# Mutating a minibinder against a Dermacoccus DUF3040 protein

The target, a DUF3040 domain-containing protein from Dermacoccus: MRDAPPNLPQLSKGEIATLQYEFTCADSATKGRINRALNRGEVLTDPDDLRTQIALLGKARWWRIWARWVFLVLAVLQVGRVALDPTDVPAWIAFVSMMGVAAFTHREGAGRNALERKLGLTKEYFR

The starting binder, of 82 residues: SDEKAAEIIKLLDDFLDKMTAKAAEFKRKMKAAIEKGDPDEMADVLANHFQDMYDNGKVVFVDILKVLYGPDFDPEELLEAL

Here is the predicted structure of the unmutated complex.
């Protein structure tokens, strides 16, 4: 892990993991508030919230990059099943659900990428 | 190899069966939330459904990569290659 930008807290890998775990234990209102800020690319002003926000940006970052593409590929495969049997209700449900996850993930990823840009964070910070 | 391909196909089949079951569960929960007229419950049901699929997709994706590249495969090395 390289040094943080000059105006941000320096978080160790252990601190990042602790903050991620503590977030899973937070109440729904706190989770909702912090998740909305992440999805909108908004920098939180409370120092403890900012530490949590930075830690959450590091959580499974590689999957955030790949997930939308994985679910898009799976959705395309469901098109084949629907084309072979248009009355296959499970295939239609799978297609719609996978498209929904891909769109949801893409929008959330955009907000988190904007937040990283505003904070000056790079993938090297999370290594 | 034929053994690896069969294992990957099983992983995908199991994942798709699980997602089909989750879609049915989502439909039931969303119908109940709509009948109550509870928009907070509706939002929770939707968000939980997408989050659950996202998490399960991560698990099966890693499992498939471990079949292809070995049980010691590290997803963080994939990120470093990007």

The site was largely helical and hydrophobic. The binder's second helix lay against target Trp62, Trp63, Ser97 and Val101, its first reached target Phe71, and its third touched target Trp62. All structures and binding effects were computed, not measured, and may be mistaken. Below, residues belong to the binder unless marked as the target's.

## Step 1: Tryptophan in place of His49, lysine of Phe50, leucine of Phe61, arginine of Leu79

Predicted binding after these mutations deteriorated sharply, and no reliable pose emerged. Phe50 had rested on target Gly100, Val101 and Phe104, a nonpolar patch probably unsuited to lysine, although no single mutation could be blamed. The starting design remained the current lead.

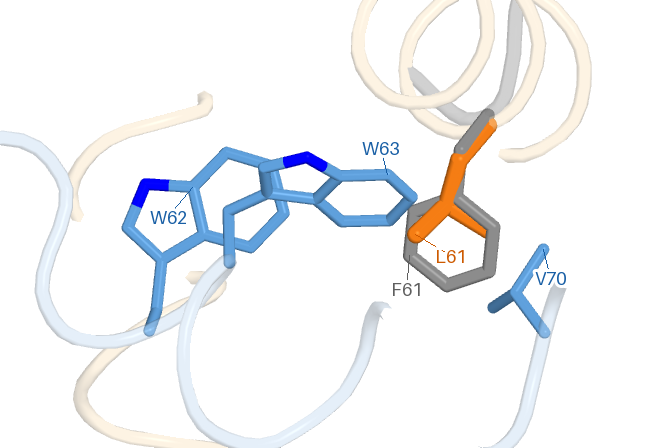
Leucine (orange) in place of Phe61 (gray), overlaid on the earlier pose beside target Trp62, Trp63 and Val70 (blue). Only one of the repeated predictions is pictured each time, with dashes for its possible hydrogen bonds; the text follows the consensus of the predictions, so the two can differ.

## Step 2: Alanine in place of Leu82

Modelled binding, given this mutation, rose, and the variant became the current lead. Leucine had touched target Trp66 and formed a backbone hydrogen bond with target Lys123; alanine met target Ile65 instead. Leu16 gained packing against target Arg81 and Met98, plus a backbone hydrogen bond to that arginine. The smaller terminus perhaps let the first helix settle closer.

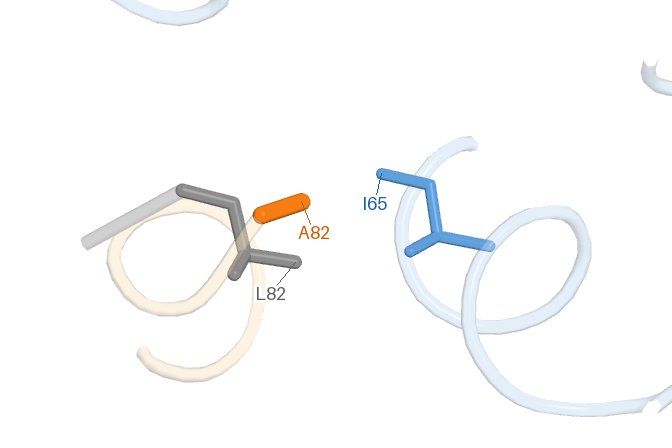
Alanine in place of Leu82 beside target Ile65, with the old binder overlaid on the new pose.

## Step 3: Threonine in place of Asp13, asparagine of Thr20, valine of Glu25

With these mutations, the predicted association seemed to deteriorate. Thr20 had hydrogen-bonded to target Gln78 and nestled against target Pro90 and Ala91; asparagine bonded to target Arg81 instead. Leu16 lost its new contacts, and neither Thr13 nor Val25 engaged the target steadily.

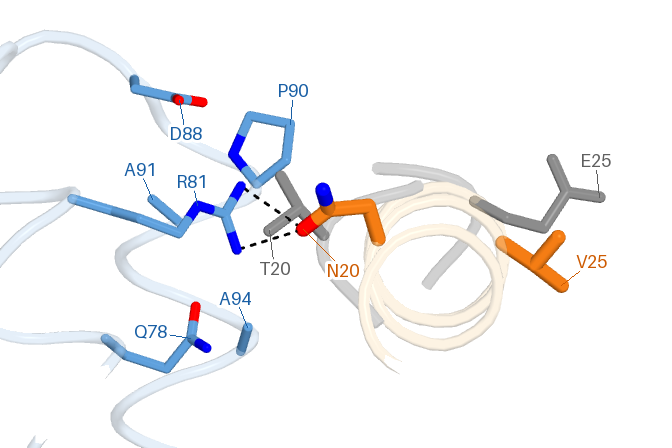
Asparagine in place of Thr20 and valine in place of Glu25, with target Gln78, Arg81 and Pro90.

## Step 4: Leucine in place of Phe26, valine of Lys27, arginine of Ala81

Predicted affinity stayed about the same, and the current lead was kept. The shorter residues at 26 and 27 only grazed target Ile93, while the binder's new Arg81 made a backbone hydrogen bond with target Arg127. Gains and losses may have cancelled.

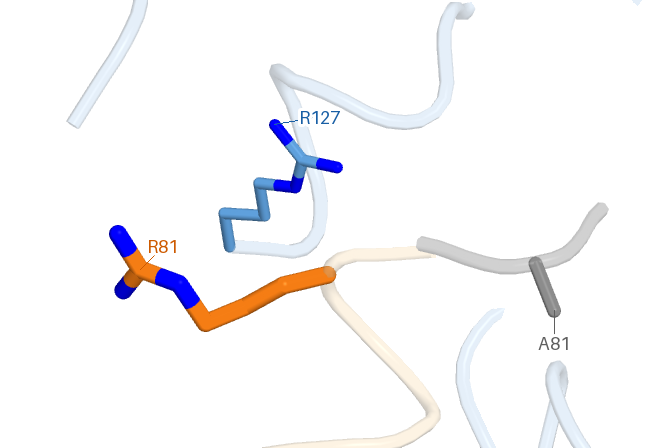
Arginine in place of Ala81 beside target Arg127, with the old binder overlaid on the new pose.

## Step 5: Isoleucine in place of Tyr54

Assessed computationally, this variant fell far short of the current lead. Tyrosine had spanned target Trp63, Ala67, Val101 and Thr105. Isoleucine kept a backbone hydrogen bond to target Trp63 but leaned on target Phe104. The binder shifted toward target Arg36, and Asp17 lost its salt bridge to target Arg81, suggesting that tyrosine helped set the pose.

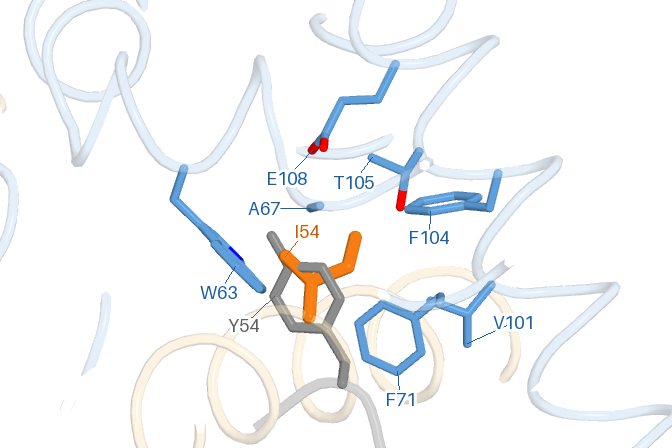
Isoleucine in place of Tyr54, with target Trp63, Val101, Phe104 and Thr105.

## Step 6: Glutamine in place of Phe15, lysine of Met53, glutamate of Gly57

This variant seemed, in the model, to bind far less strongly, and could not be placed with confidence. Phe15 had contacted target Leu74, and Met53 target Phe71, Ser97, Met98 and Val101. Polar and charged replacements probably suited this greasy surface poorly.

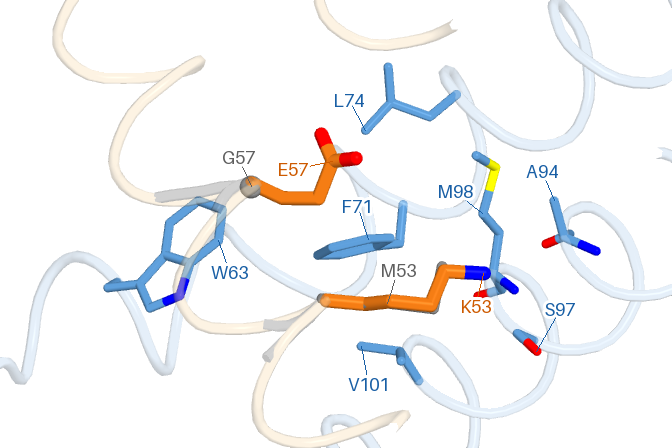
Lysine in place of Met53 and glutamate in place of Gly57, overlaid on the earlier pose near target Trp63, Phe71 and Met98.

## Step 7: Tyrosine in place of Asp17, leucine of Phe26, threonine of Leu79

Computed binding after these mutations deteriorated greatly. Tyrosine forfeited the salt bridge to target Arg81, and Leu26 left target Ile93. Thr79 stayed against target Trp62, adding a hydrogen bond to its backbone. The lost charge pair was one plausible cause.

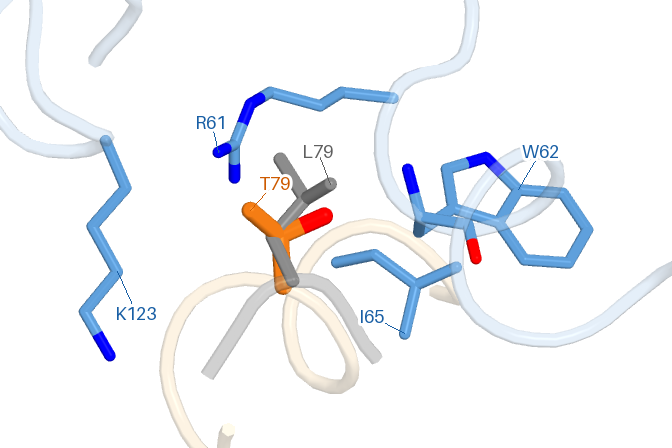
Threonine in place of Leu79, with target Arg61 and Trp62.

## Step 8: Tryptophan in place of Thr20

Predicted binding, given this mutation, dropped steeply. Tryptophan lay against target Ile93, abandoning threonine's contacts with target Gln78, Pro90 and Ala91. The pose moved, separating Phe15 from target Leu74 and Leu16 from target Arg81. The indole was probably too bulky for threonine's niche.

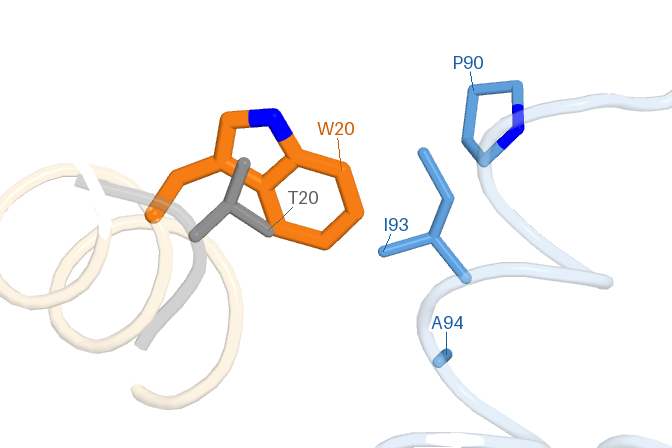
Tryptophan in place of Thr20 near target Pro90, Ile93 and Ala94, with the old binder overlaid on the new pose.

## Step 9: Methionine in place of Leu16, arginine of Ala24, leucine of Phe50, asparagine of Phe61

With these mutations, the modelled association seemed to hold, but none was carried forward. Met16 additionally reached target Leu74 and Gln78, Arg24 stayed on target Pro90, and Leu50 still covered target Ser97 and Val101. Asn61 retained only target Trp63. Neither aromatic ring appeared essential in this combination.

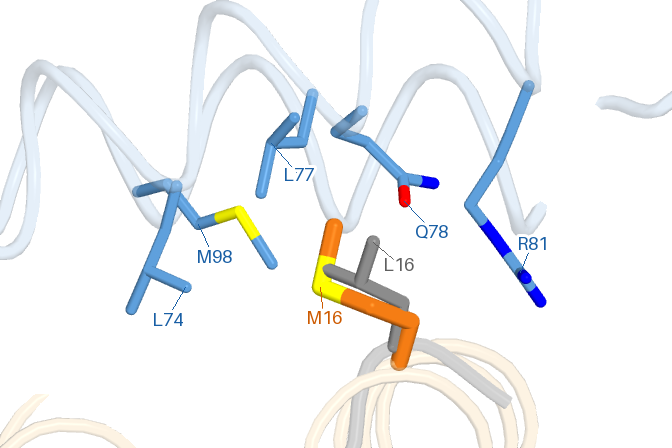
Methionine in place of Leu16, with target Leu74, Leu77, Gln78, Arg81 and Met98.

## Step 10: Leucine in place of Asp17

Predicted affinity went down markedly. Leucine made no lasting contact where aspartate had paired with target Arg81, and neighbouring Leu16 lost target Arg81 and Met98. This lone mutation suggested that the negative charge held this stretch of helix against the target.

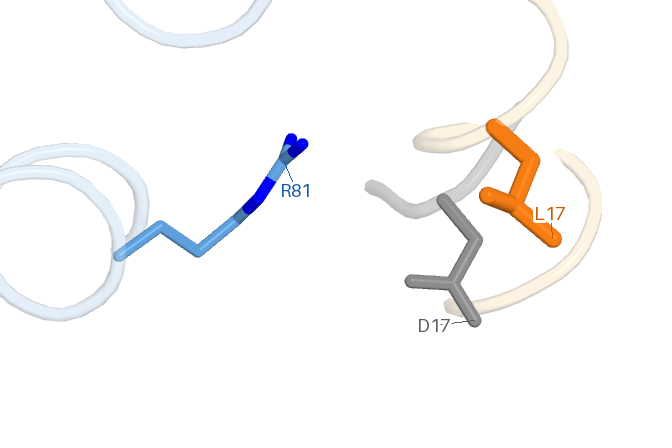
Leucine in place of Asp17, with target Arg81.

## Step 11: Alanine in place of Ile9, valine of Glu25, leucine of Phe61, alanine of Leu79

Assessed computationally, this binder outperformed the current lead and replaced it. Positions 9 and 25 stayed off the interface. Leu61 kept only target Trp63 and Ala79 only target Trp62, which Glu76 now also touched. Smaller side chains may have accommodated the tryptophans better, but the contacts did not clearly explain the gain.

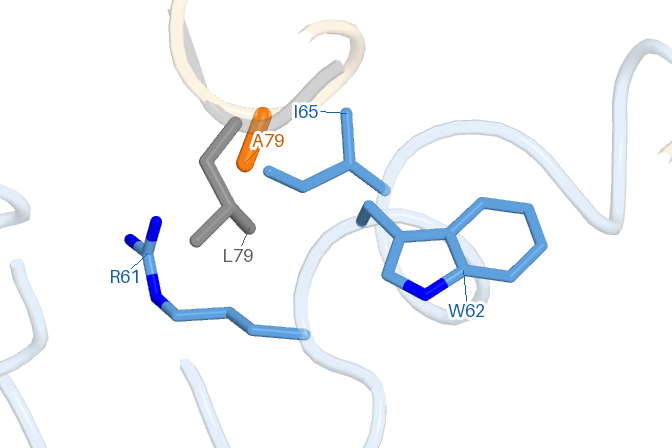
Alanine in place of Leu79, with target Arg61, Trp62 and Ile65.

## Step 12: Alanine in place of Phe15, glycine of Leu16, asparagine of Leu61

This variant was predicted to bind much less strongly, with no dependable pose. The replaced residues had rested on target Leu74, Arg81 and Trp63, respectively. Stripping away hydrophobic surface probably hurt, and glycine may also have loosened the helix.

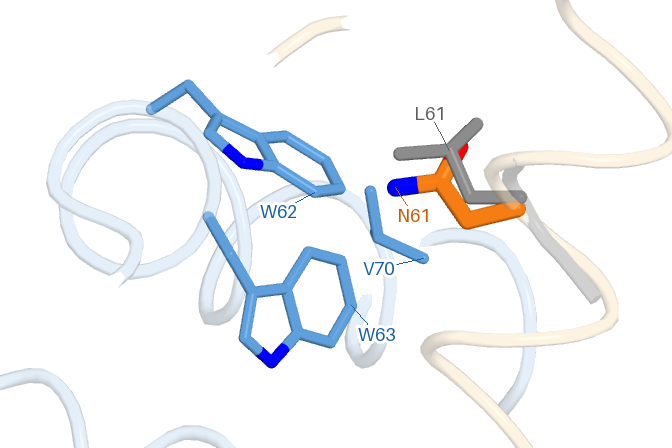
Asparagine in place of Leu61, overlaid on the earlier pose beside target Trp62, Trp63 and Val70.

## Step 13: Serine in place of Asp38, threonine of Tyr54, glutamate of Lys58, aspartate of Glu80

Modelled binding after these mutations deteriorated severely. Ser38 remained out of contact, and positions 58 and 80 kept their partners. Thr54, however, lost target Ala67 and Val101, and the Asp17 salt bridge broke. The resemblance to step 5 implicated the missing tyrosine without isolating it.

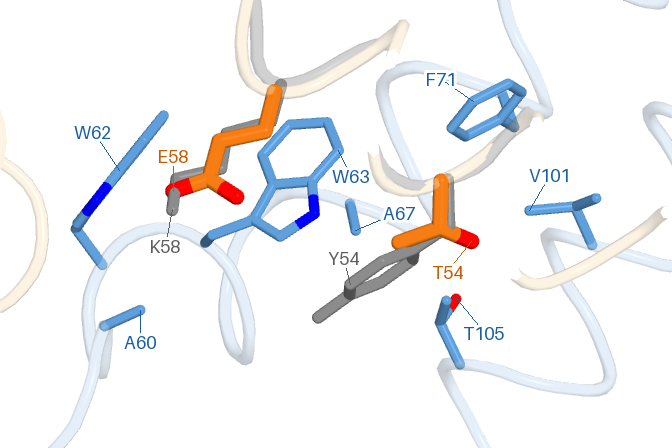
Threonine in place of Tyr54 and glutamate in place of Lys58, with target Trp62, Trp63, Ala67 and Val101.

## Step 14: Alanine in place of Lys27, aspartate of Glu80, leucine of Ala81

Computed binding, given these mutations, rose, and all three passed into the current lead. Asp80 preserved the salt bridge to target Arg127 and added a backbone hydrogen bond with target Lys123. Leu81 brushed target Trp66, while Ala27 gave up most of lysine's packing on target Val89 and Ile93. A better-seated third helix may have outweighed that loss.

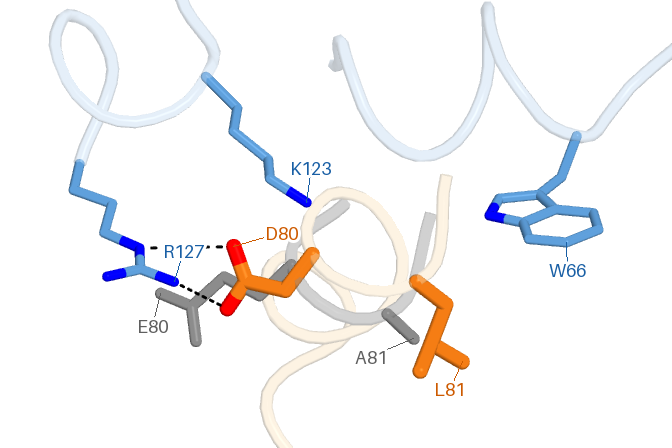
Aspartate in place of Glu80 and leucine in place of Ala81, with target Trp66, Lys123 and Arg127.

## Step 15: Isoleucine in place of Phe26

With this mutation, the predicted association seemed to deteriorate greatly. Isoleucine failed to reach target Ile93; Leu12 also lost target Leu77, and Leu16 and Asp17 lost target Arg81. Since leucine was tolerated in step 4, isoleucine's branching near the backbone may have mattered alongside the missing ring.

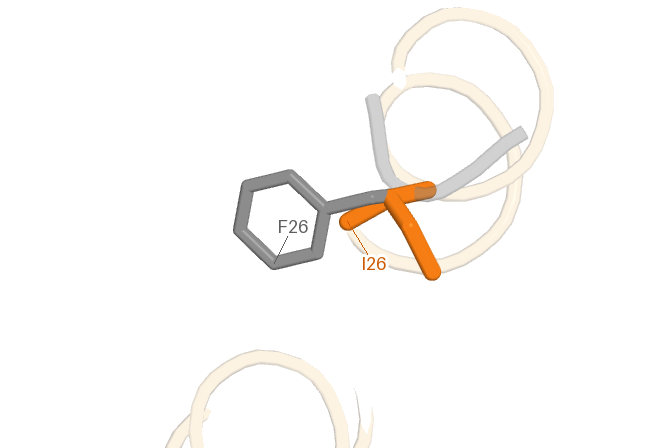
Isoleucine in place of Phe26, with the old binder overlaid on the new pose and no target residue near enough to draw.

## Step 16: Glycine in place of Gln51

Predicted affinity stayed essentially level. Neither residue contacted the target consistently, which probably explained the indifference. The current lead kept glutamine.

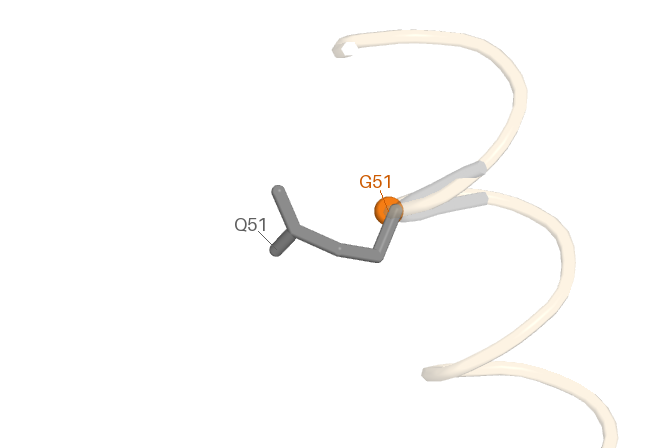
Glycine in place of Gln51, with no target residue near enough to draw.

## Step 17: Phenylalanine in place of His49 and of Tyr54, tyrosine of Leu61

Assessed computationally, this binder badly underperformed the current lead, and its pose was uncertain. His49 had hydrogen-bonded to target Ser97, and Tyr54 to target Trp63. Phenylalanine side chains could supply neither bond, and Tyr61 may have crowded target Trp63; these effects could not be separated.

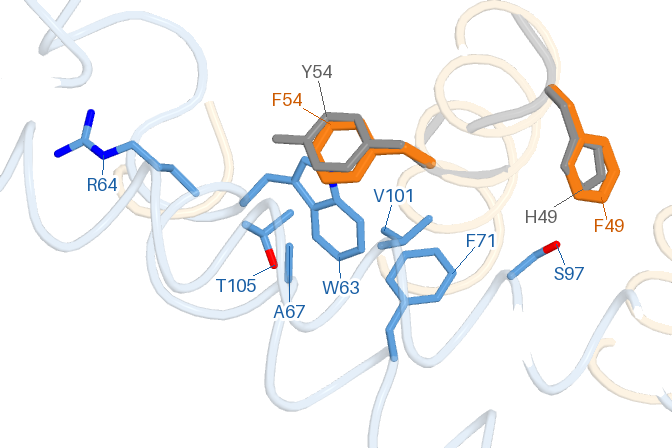
Phenylalanine in place of His49 and Tyr54, overlaid on the earlier pose near target Trp63, Ser97 and Val101.

## Step 18: Tyrosine in place of Thr20, valine of Ala27, glutamine of His49, isoleucine of Ala79

This variant seemed, in the model, to bind less strongly than the current lead. Gln49 maintained the bond to target Ser97, Val27 skimmed the target, and Ile79 packed more widely. However, Tyr20 bonded to target Asp88 instead of target Gln78, and Asp80 lost its bond with target Lys123. The added packing apparently did not compensate.

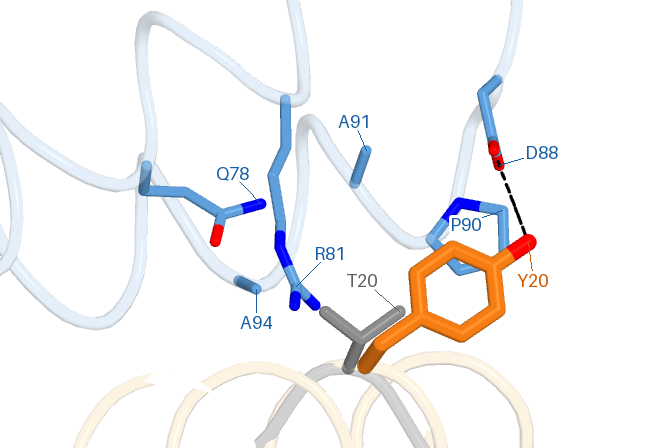
Tyrosine in place of Thr20, with target Gln78, Asp88, Pro90 and Ala91.

## The mutations carried forward

The best design came from step 14 and was predicted to bind far better than the start. It carried alanine in place of Ile9, Lys27, Leu79 and Leu82, valine in place of Glu25, leucine in place of Phe61 and Ala81, and aspartate in place of Glu80.

Its sequence: SDEKAAEIAKLLDDFLDKMTAKAAVFARKMKAAIEKGDPDEMADVLANHFQDMYDNGKVVLVDILKVLYGPDFDPEELADLA

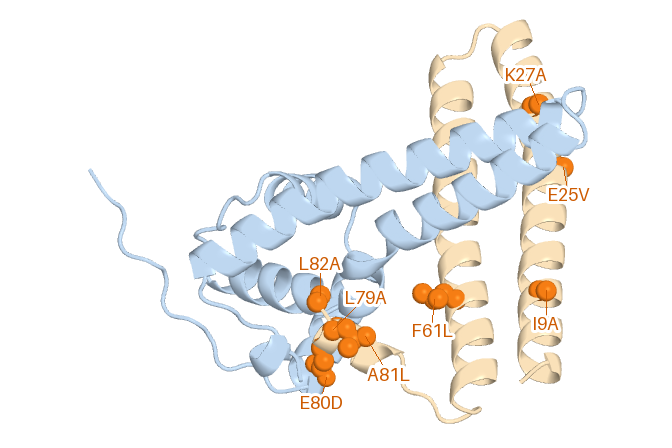
The final complex, with the target pale blue, the binder pale orange and the mutated side chains as orange spheres.

On the first helix, the predictions favored aspartate at 17 facing target Arg81, a small hydrogen-bonding threonine at 20 facing target Gln78, and phenylalanine at 26 against target Ile93. On the second, they favored tyrosine at 54 across target Trp63 and Val101. Grouped mutations less firmly supported hydrophobic residues at 15, 16, 50 and 53, a hydrogen-bonding residue at 49, and leucine at 61. Near the terminus, the predictions preferred alanine at 82 and, more tentatively, alanine at 79 beside an acid at 80 for target Arg127. They disfavored charges on the hydrophobic face, bulky rings at 20, beta-branched residues at 26 or 54, and mutations that broke the Asp17 salt bridge.